# A minibinder against an archaeal GIY-YIG domain-containing protein

The surface covered by the binder on this archaeal GIY-YIG domain-containing protein consisted of a helix face, mixing hydrophobic and charged side chains, and a neighbouring, largely hydrophobic stretch near the N-terminus. The binder was a helical miniprotein of 70 residues. All structures and outcomes here were predicted by computer, and none was measured in a laboratory.

Target sequence: MLSTNLVKGMDGIKIRFDGWVPFDDILDYADKKAGVYEIRMKDGRKFGRVRGESDIVYIGSTTKSFKSRFRGYMKPGRDQPTNQHVKWFSKKYEIEVAFLLIGKPRLYESLLIDTYIADHDELPPLNHQSINKFHFKH

Starting binder: SRARALFKATLGMKTAMILLDFVTNNSNSPEGKAVAKELERQTKEAYDEIKRRFPGVDADAIYREIKSGL

Computed backbone of the complex, before any changes:
Amino acid sequence: MLSTNLVKGMDGIKIRFDGWVPFDDILDYADKKAGVYEIRMKDGRKFGRVRGESDIVYIGSTTKSFKSRFRGYMKPGRDQPTNQHVKWFSKKYEIEVAFLLIGKPRLYESLLIDTYIADHDELPPLNHQSINKFHFKH
Amino acid sequence: SRARALFKATLGMKTAMILLDFVTNNSNSPEGKAVAKELERQTKEAYDEIKRRFPGVDADAIYREIKSGL
């Protein structure tokens, strides 16, 4: 059986996330498994991008444990600015998380980020340090 | 906009190749085989677009780089 999440979009087959869970509840659902995840505004509420609009605020992956990764977001260390920013954002806005258990999580994270950049000409607001090899300016 | 067009064509090939690897490793159903066949077609289409529209670009090198990361 295919993983649940390959759908035909405008530009071919793409990954779709489902099973969105409130950020504050995610540790009840997170498993000790590897995969990719997206964080979005509650109910898919969209906000403006350089190009178009999106509901996605963060794209990430873990090679070890989704539960361990999200514990870091819930209790950020002093030297973990991305974790601090995600936690700060979760206090100001209602956000949700969806994940896909998959091997090669870094490869799929890269694909998801590249796709976002192609769609929007920028990274998700909470992503830092993840730069596509091919960059556009208009 | 030429750089953006190349980026999108390359991403099309990368997407098809990555998803083909996923489908072939996680399904041997008729539905999975149909998706795999479409992804093979999309890979060829993206490769041909790169060769046609960007003749100074080494499309084979791009393909090999993506494949090496699978």

Binder helix 1 ran along the target helix, setting F7, L11 and I18 against it. Binder R4, K14 and D21 formed salt bridges with target D121, D114 and K104, respectively, while binder L19, F22 and V23 met the N-terminal stretch. Each step was made on the best design so far and compared with it, and only improvements were carried forward.

## Along binder helix 1

T15V gave a poorer predicted binder. The threonine had only grazed target I13 and L111, whereas valine, with a methyl in place of the hydroxyl, settled against L111. However, the binder shifted and its S27 lost contact with target L2, which may have outweighed the gain.

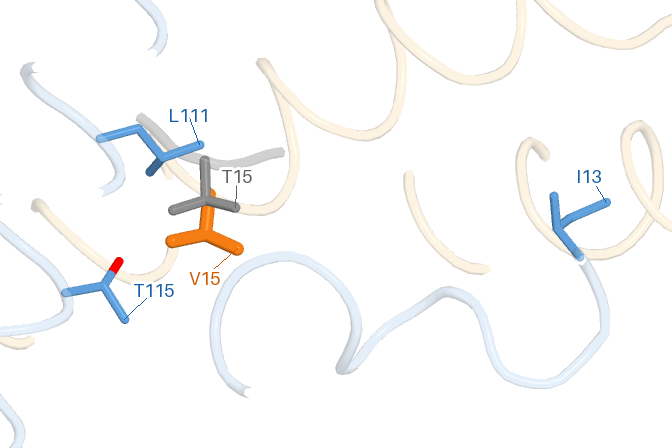
T15V is shown with target I13, L111 and T115, with the old side chain in gray, the new one in orange and target residues in blue. These views use one predicted model apiece and draw its polar contacts as dashes; the text follows the consensus of the predictions, so the two can differ.

With D21Q, the design was a poorer predicted binder. Neutral glutamine gave up the salt bridge to target K104 and only brushed K104 and L107. Although binder T15 gained contact with target L111, the charge pair was probably worth more.

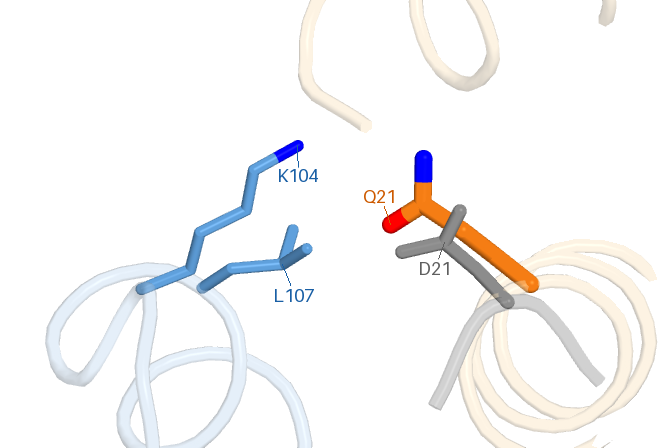
D21Q is shown beside target K104 and L107.

T10V made a better predicted binder and was kept. Neither side chain held a steady contact with the target, so the effect was presumably indirect, perhaps through the accompanying shift in pose. Binder F22 gained target I15, and V35 in helix 2 reached target M10, while binder L19 and L39 left target I13 and binder S27 left target L2.

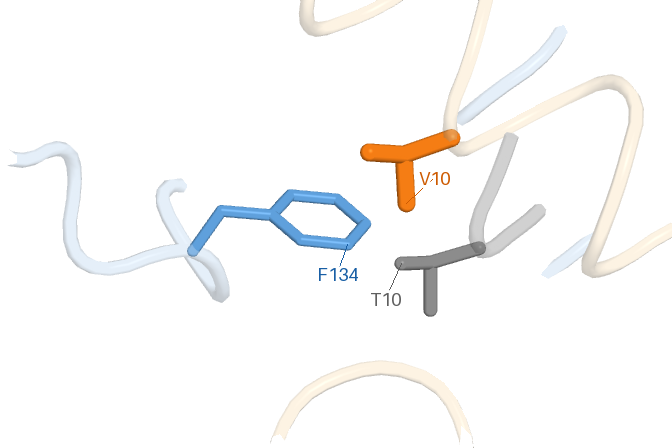
T10V is shown with target F134.

The next step, I18V, produced a poorer predicted binder. Both residues lay against target L107, Y108 and L111. Valine is one carbon smaller and may have filled this hydrophobic patch less snugly, though the unchanged partners leave that uncertain.

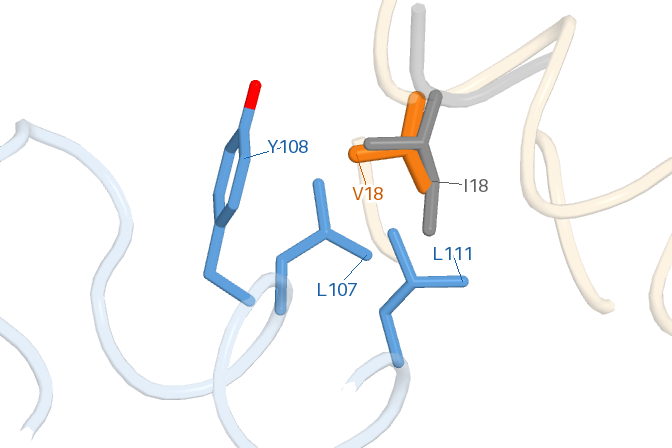
I18V is shown with target L107, Y108 and L111.

## Around target I13

S27D, in the loop after helix 1, gave a far poorer predicted binder. Serine had rested against target I13, but with aspartate the binder could not be placed reliably on the target. A charge beside a hydrophobic side chain can be costly, yet there were no dependable new contacts to support that explanation.

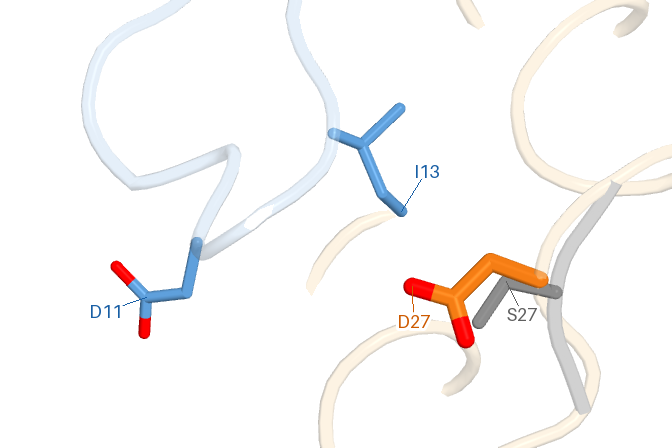
The S27D variant is laid onto the earlier design's pose, with target D11 and I13.

F22H+V35L left the design about equally good as a predicted binder and was not kept. Histidine retained the phenylalanine's contacts with target I15 and I102 but lost I13. In helix 2, the larger leucine kept target M10 and added I13. One edit may have offset the other, but neither was tried alone.

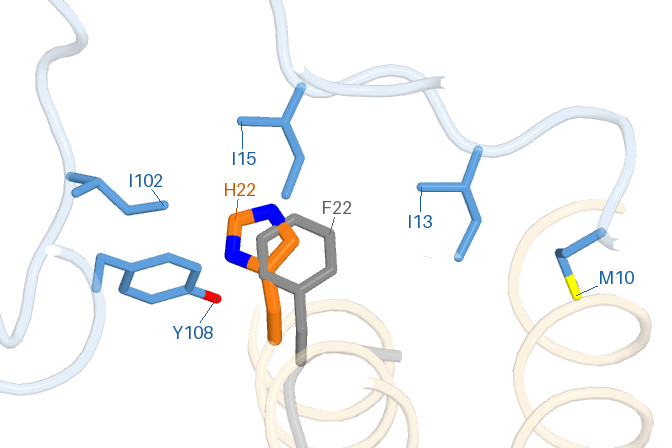
F22H is shown among target M10, I13, I15, I102 and Y108.

## The face of the target helix

G69Q, near the end of binder helix 3, yielded a better predicted binder and was carried forward with T10V. Like glycine, glutamine only skimmed target L107, so the contacts did not explain the gain. Glutamine favors a helical backbone more than glycine does and may have steadied this end of the binder.

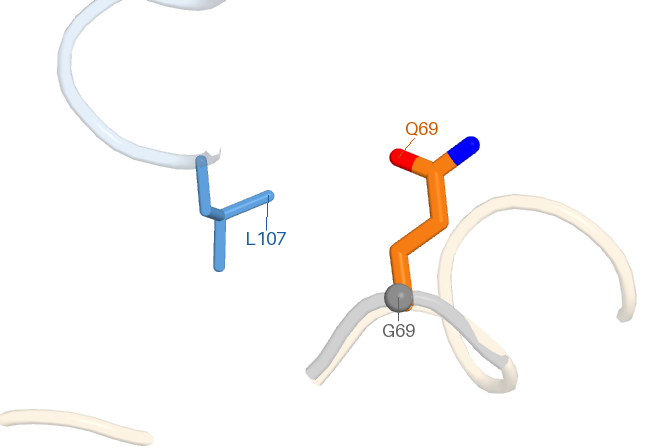
G69Q is shown with target L107.

A poorer predicted binder came from L11Y in helix 1. Leucine had leaned on target D114. Tyrosine kept that contact, extended to T115 and A118, and hydrogen-bonded to T115, but binder R4 lost its contact with target R51. The bulky ring may have disturbed the fit nearby despite touching more of the target.

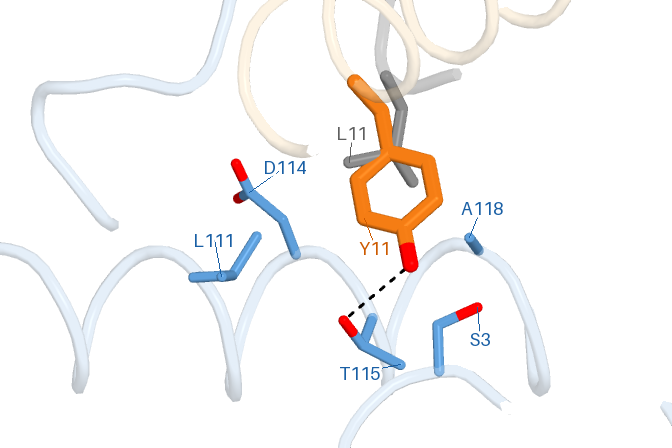
L11Y is shown with target S3, L111, D114, T115 and A118.

I18L resulted in a poorer predicted binder. Leucine still met target L107, Y108 and L111 and added a backbone hydrogen bond to Y108. Elsewhere, binder L39 and Q69 gained target V7 and L107, respectively, while binder F22 lost target I13. Together with I18V, this suggested that the patch suited isoleucine's particular combination of size and branching.

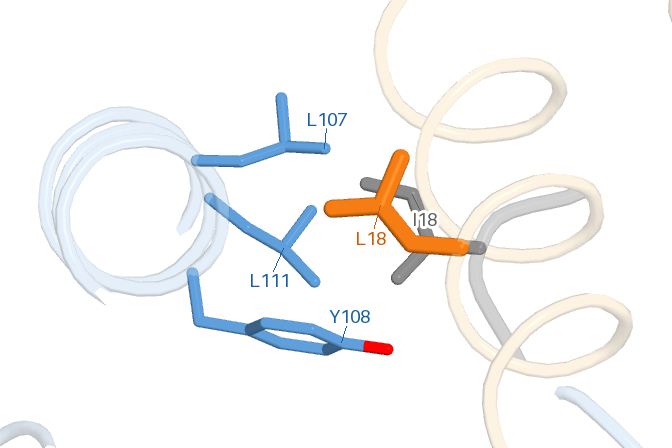
I18L is shown against target L107, Y108 and L111.

After K14Y in helix 1, the design was a far poorer predicted binder. Lysine had made a hydrogen bond to target S110 and a salt bridge with D114, and tyrosine traded both for packing against L107 and L111. The binder shifted, its T15 and L19 gaining contacts while its F7 lost target I117 and its F22 lost target I13 and I15. The lysine's polar bonds probably helped hold the two helices in register.

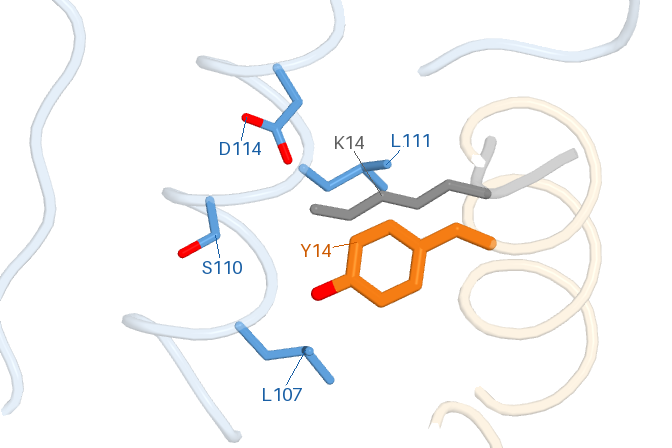
Binder K14Y is shown with target L107, S110, L111 and D114.

## The edges of the interface

S27D+A61T gave a better predicted binder, and both edits were kept. Serine had by now only grazed target I13, and aspartate lightly touched target K14 instead, a plausible neighbour for a negative charge. Position 61 in helix 3 had no steady target contact before or after. Binder L19, V35 and Q69 gained packing against target I13, G12 and L107, respectively. S27D had fared very differently without G69Q and A61T, so its effect seemed to depend on context, and neither edit in the pair could be credited alone.

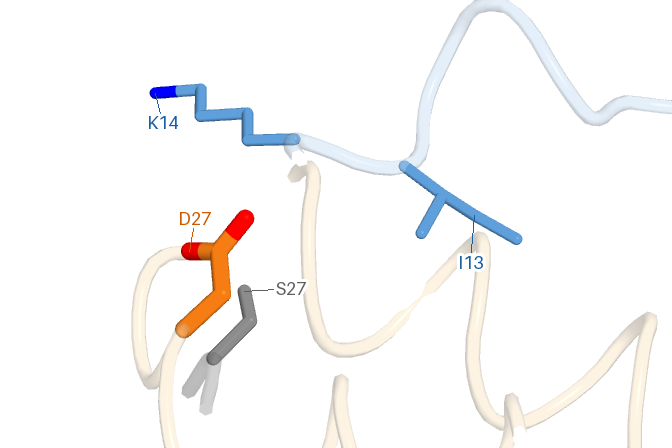
S27D is shown with target I13 and K14.

K8I+L39Y, in helices 1 and 2, made a far poorer predicted binder. Lysine had brushed target A118 and leucine target I13, but neither replacement found a steady partner. The pose moved, and binder R4, L19 and V35 came away from target R51, M10 and G12, respectively. Either edit, or both, could have been responsible.

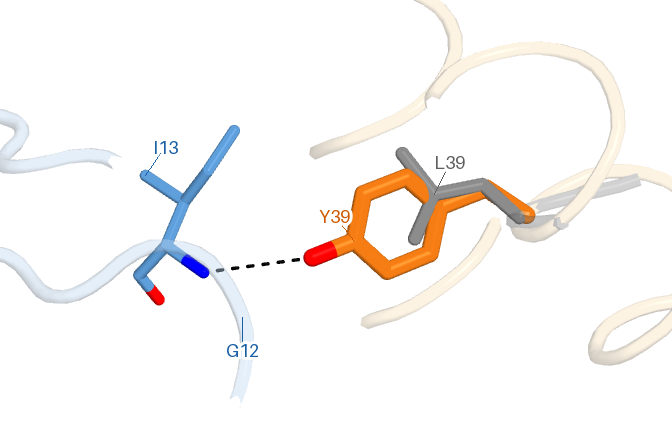
L39Y is shown with target G12 and I13, with the old binder laid onto the new pose.

## Helix 1 and the target's hydrophobic loop residues

A far poorer predicted binder followed from F22V. The phenylalanine ring had spanned target I13, I15 and I102, whereas valine met only Y108. Binder L70 gained a backbone hydrogen bond to target K104, which apparently could not make up for the lost hydrophobic packing.

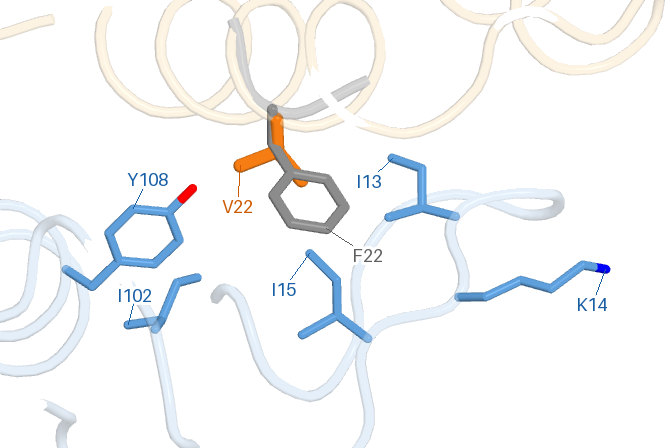
F22V is shown with target I13, K14, I15, I102 and Y108.

F22T also gave a far poorer predicted binder. Threonine hydrogen-bonded to target Y108 but gave up the isoleucines. As the binder shifted, its L11 and L70 gained target T115 and K104, while its V35 and Q69 lost target G12 and L107. Since histidine had been tolerated alongside V35L, position 22 seemed to need a ring large enough to reach target I15 and I102.

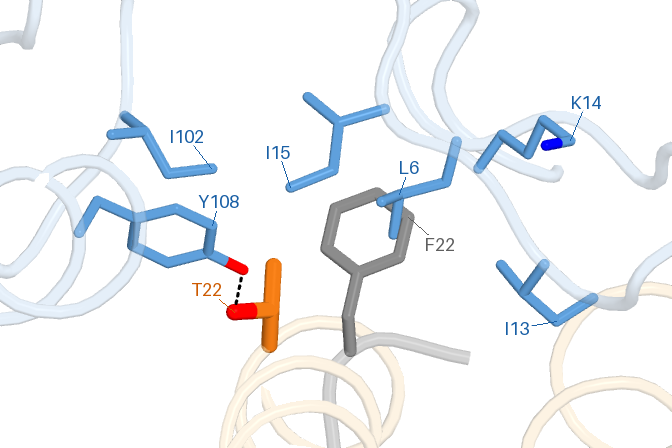
F22T is shown with target L6, I13, K14, I15, I102 and Y108.

With A16L, the design became a far poorer predicted binder. Neither residue touched the target steadily, yet the pose changed and binder V35 and Q69 lost target G12 and L107. Direct contacts offered no explanation, though leucine may have crowded the binder's own helices.

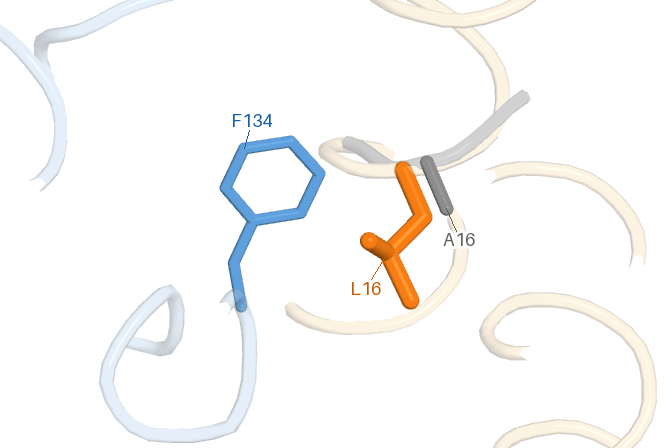
A16L is shown with target F134, with the old binder laid onto the new pose.

L19P+Q42M produced a far poorer predicted binder. Leucine had nestled against target M10 and I13, while Q42 in helix 2 no longer had a steady target contact. No reliable placement emerged for the variant. Proline lacks the backbone NH needed for a helical hydrogen bond and was the likelier cause, but the edits were not tested separately.

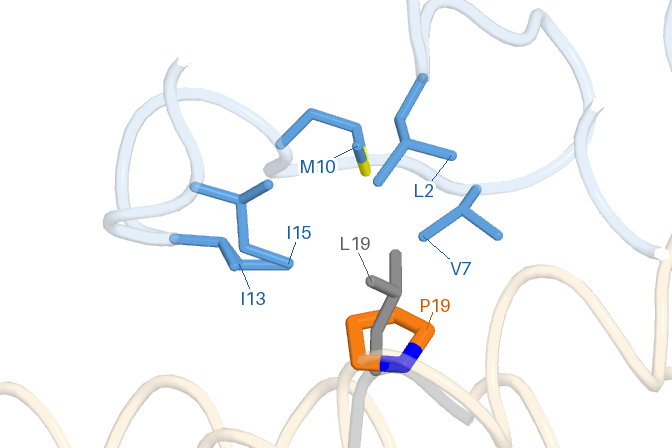
The variant carrying L19P is laid onto the earlier design's pose, with target L2, V7, M10, I13 and I15.

## The whole interface

The best design overall carried T10V+S27D+A61T+G69Q. It was a far better predicted binder than the start, and its interface was modelled with confidence.

Final binder: SRARALFKAVLGMKTAMILLDFVTNNDNSPEGKAVAKELERQTKEAYDEIKRRFPGVDADTIYREIKSQL

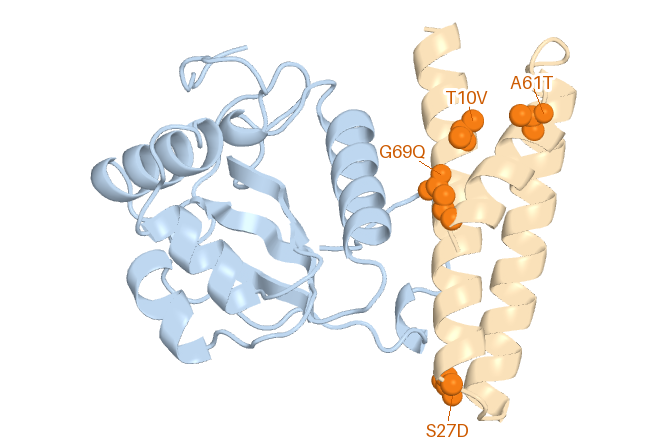
The final complex is shown with the target in pale blue, the binder in pale orange and the side chains that differ from the start as orange spheres.

Against this target, the predictions favored a helix combining closely fitted hydrophobic side chains with charge pairs. Binder position 14 did best as lysine facing target S110 and D114, and position 21 as aspartate facing target K104. Position 18 favored isoleucine against target L107, Y108 and L111, position 22 an aromatic ring reaching target I15 and I102, and position 11 leucine over tyrosine. Binder R4, F7, L19, V23 and V35 also carried the interface, although none was edited alone.

The predicted gains came from positions with little or no direct target contact, through valine at 10, glutamine at 69, and aspartate at 27 together with threonine at 61. The predictions argued against removing the salt bridges at 14 and 21, shrinking 18 or 22, adding bulk at 11 or 16, placing valine at 15 and, probably, putting proline inside helix 1.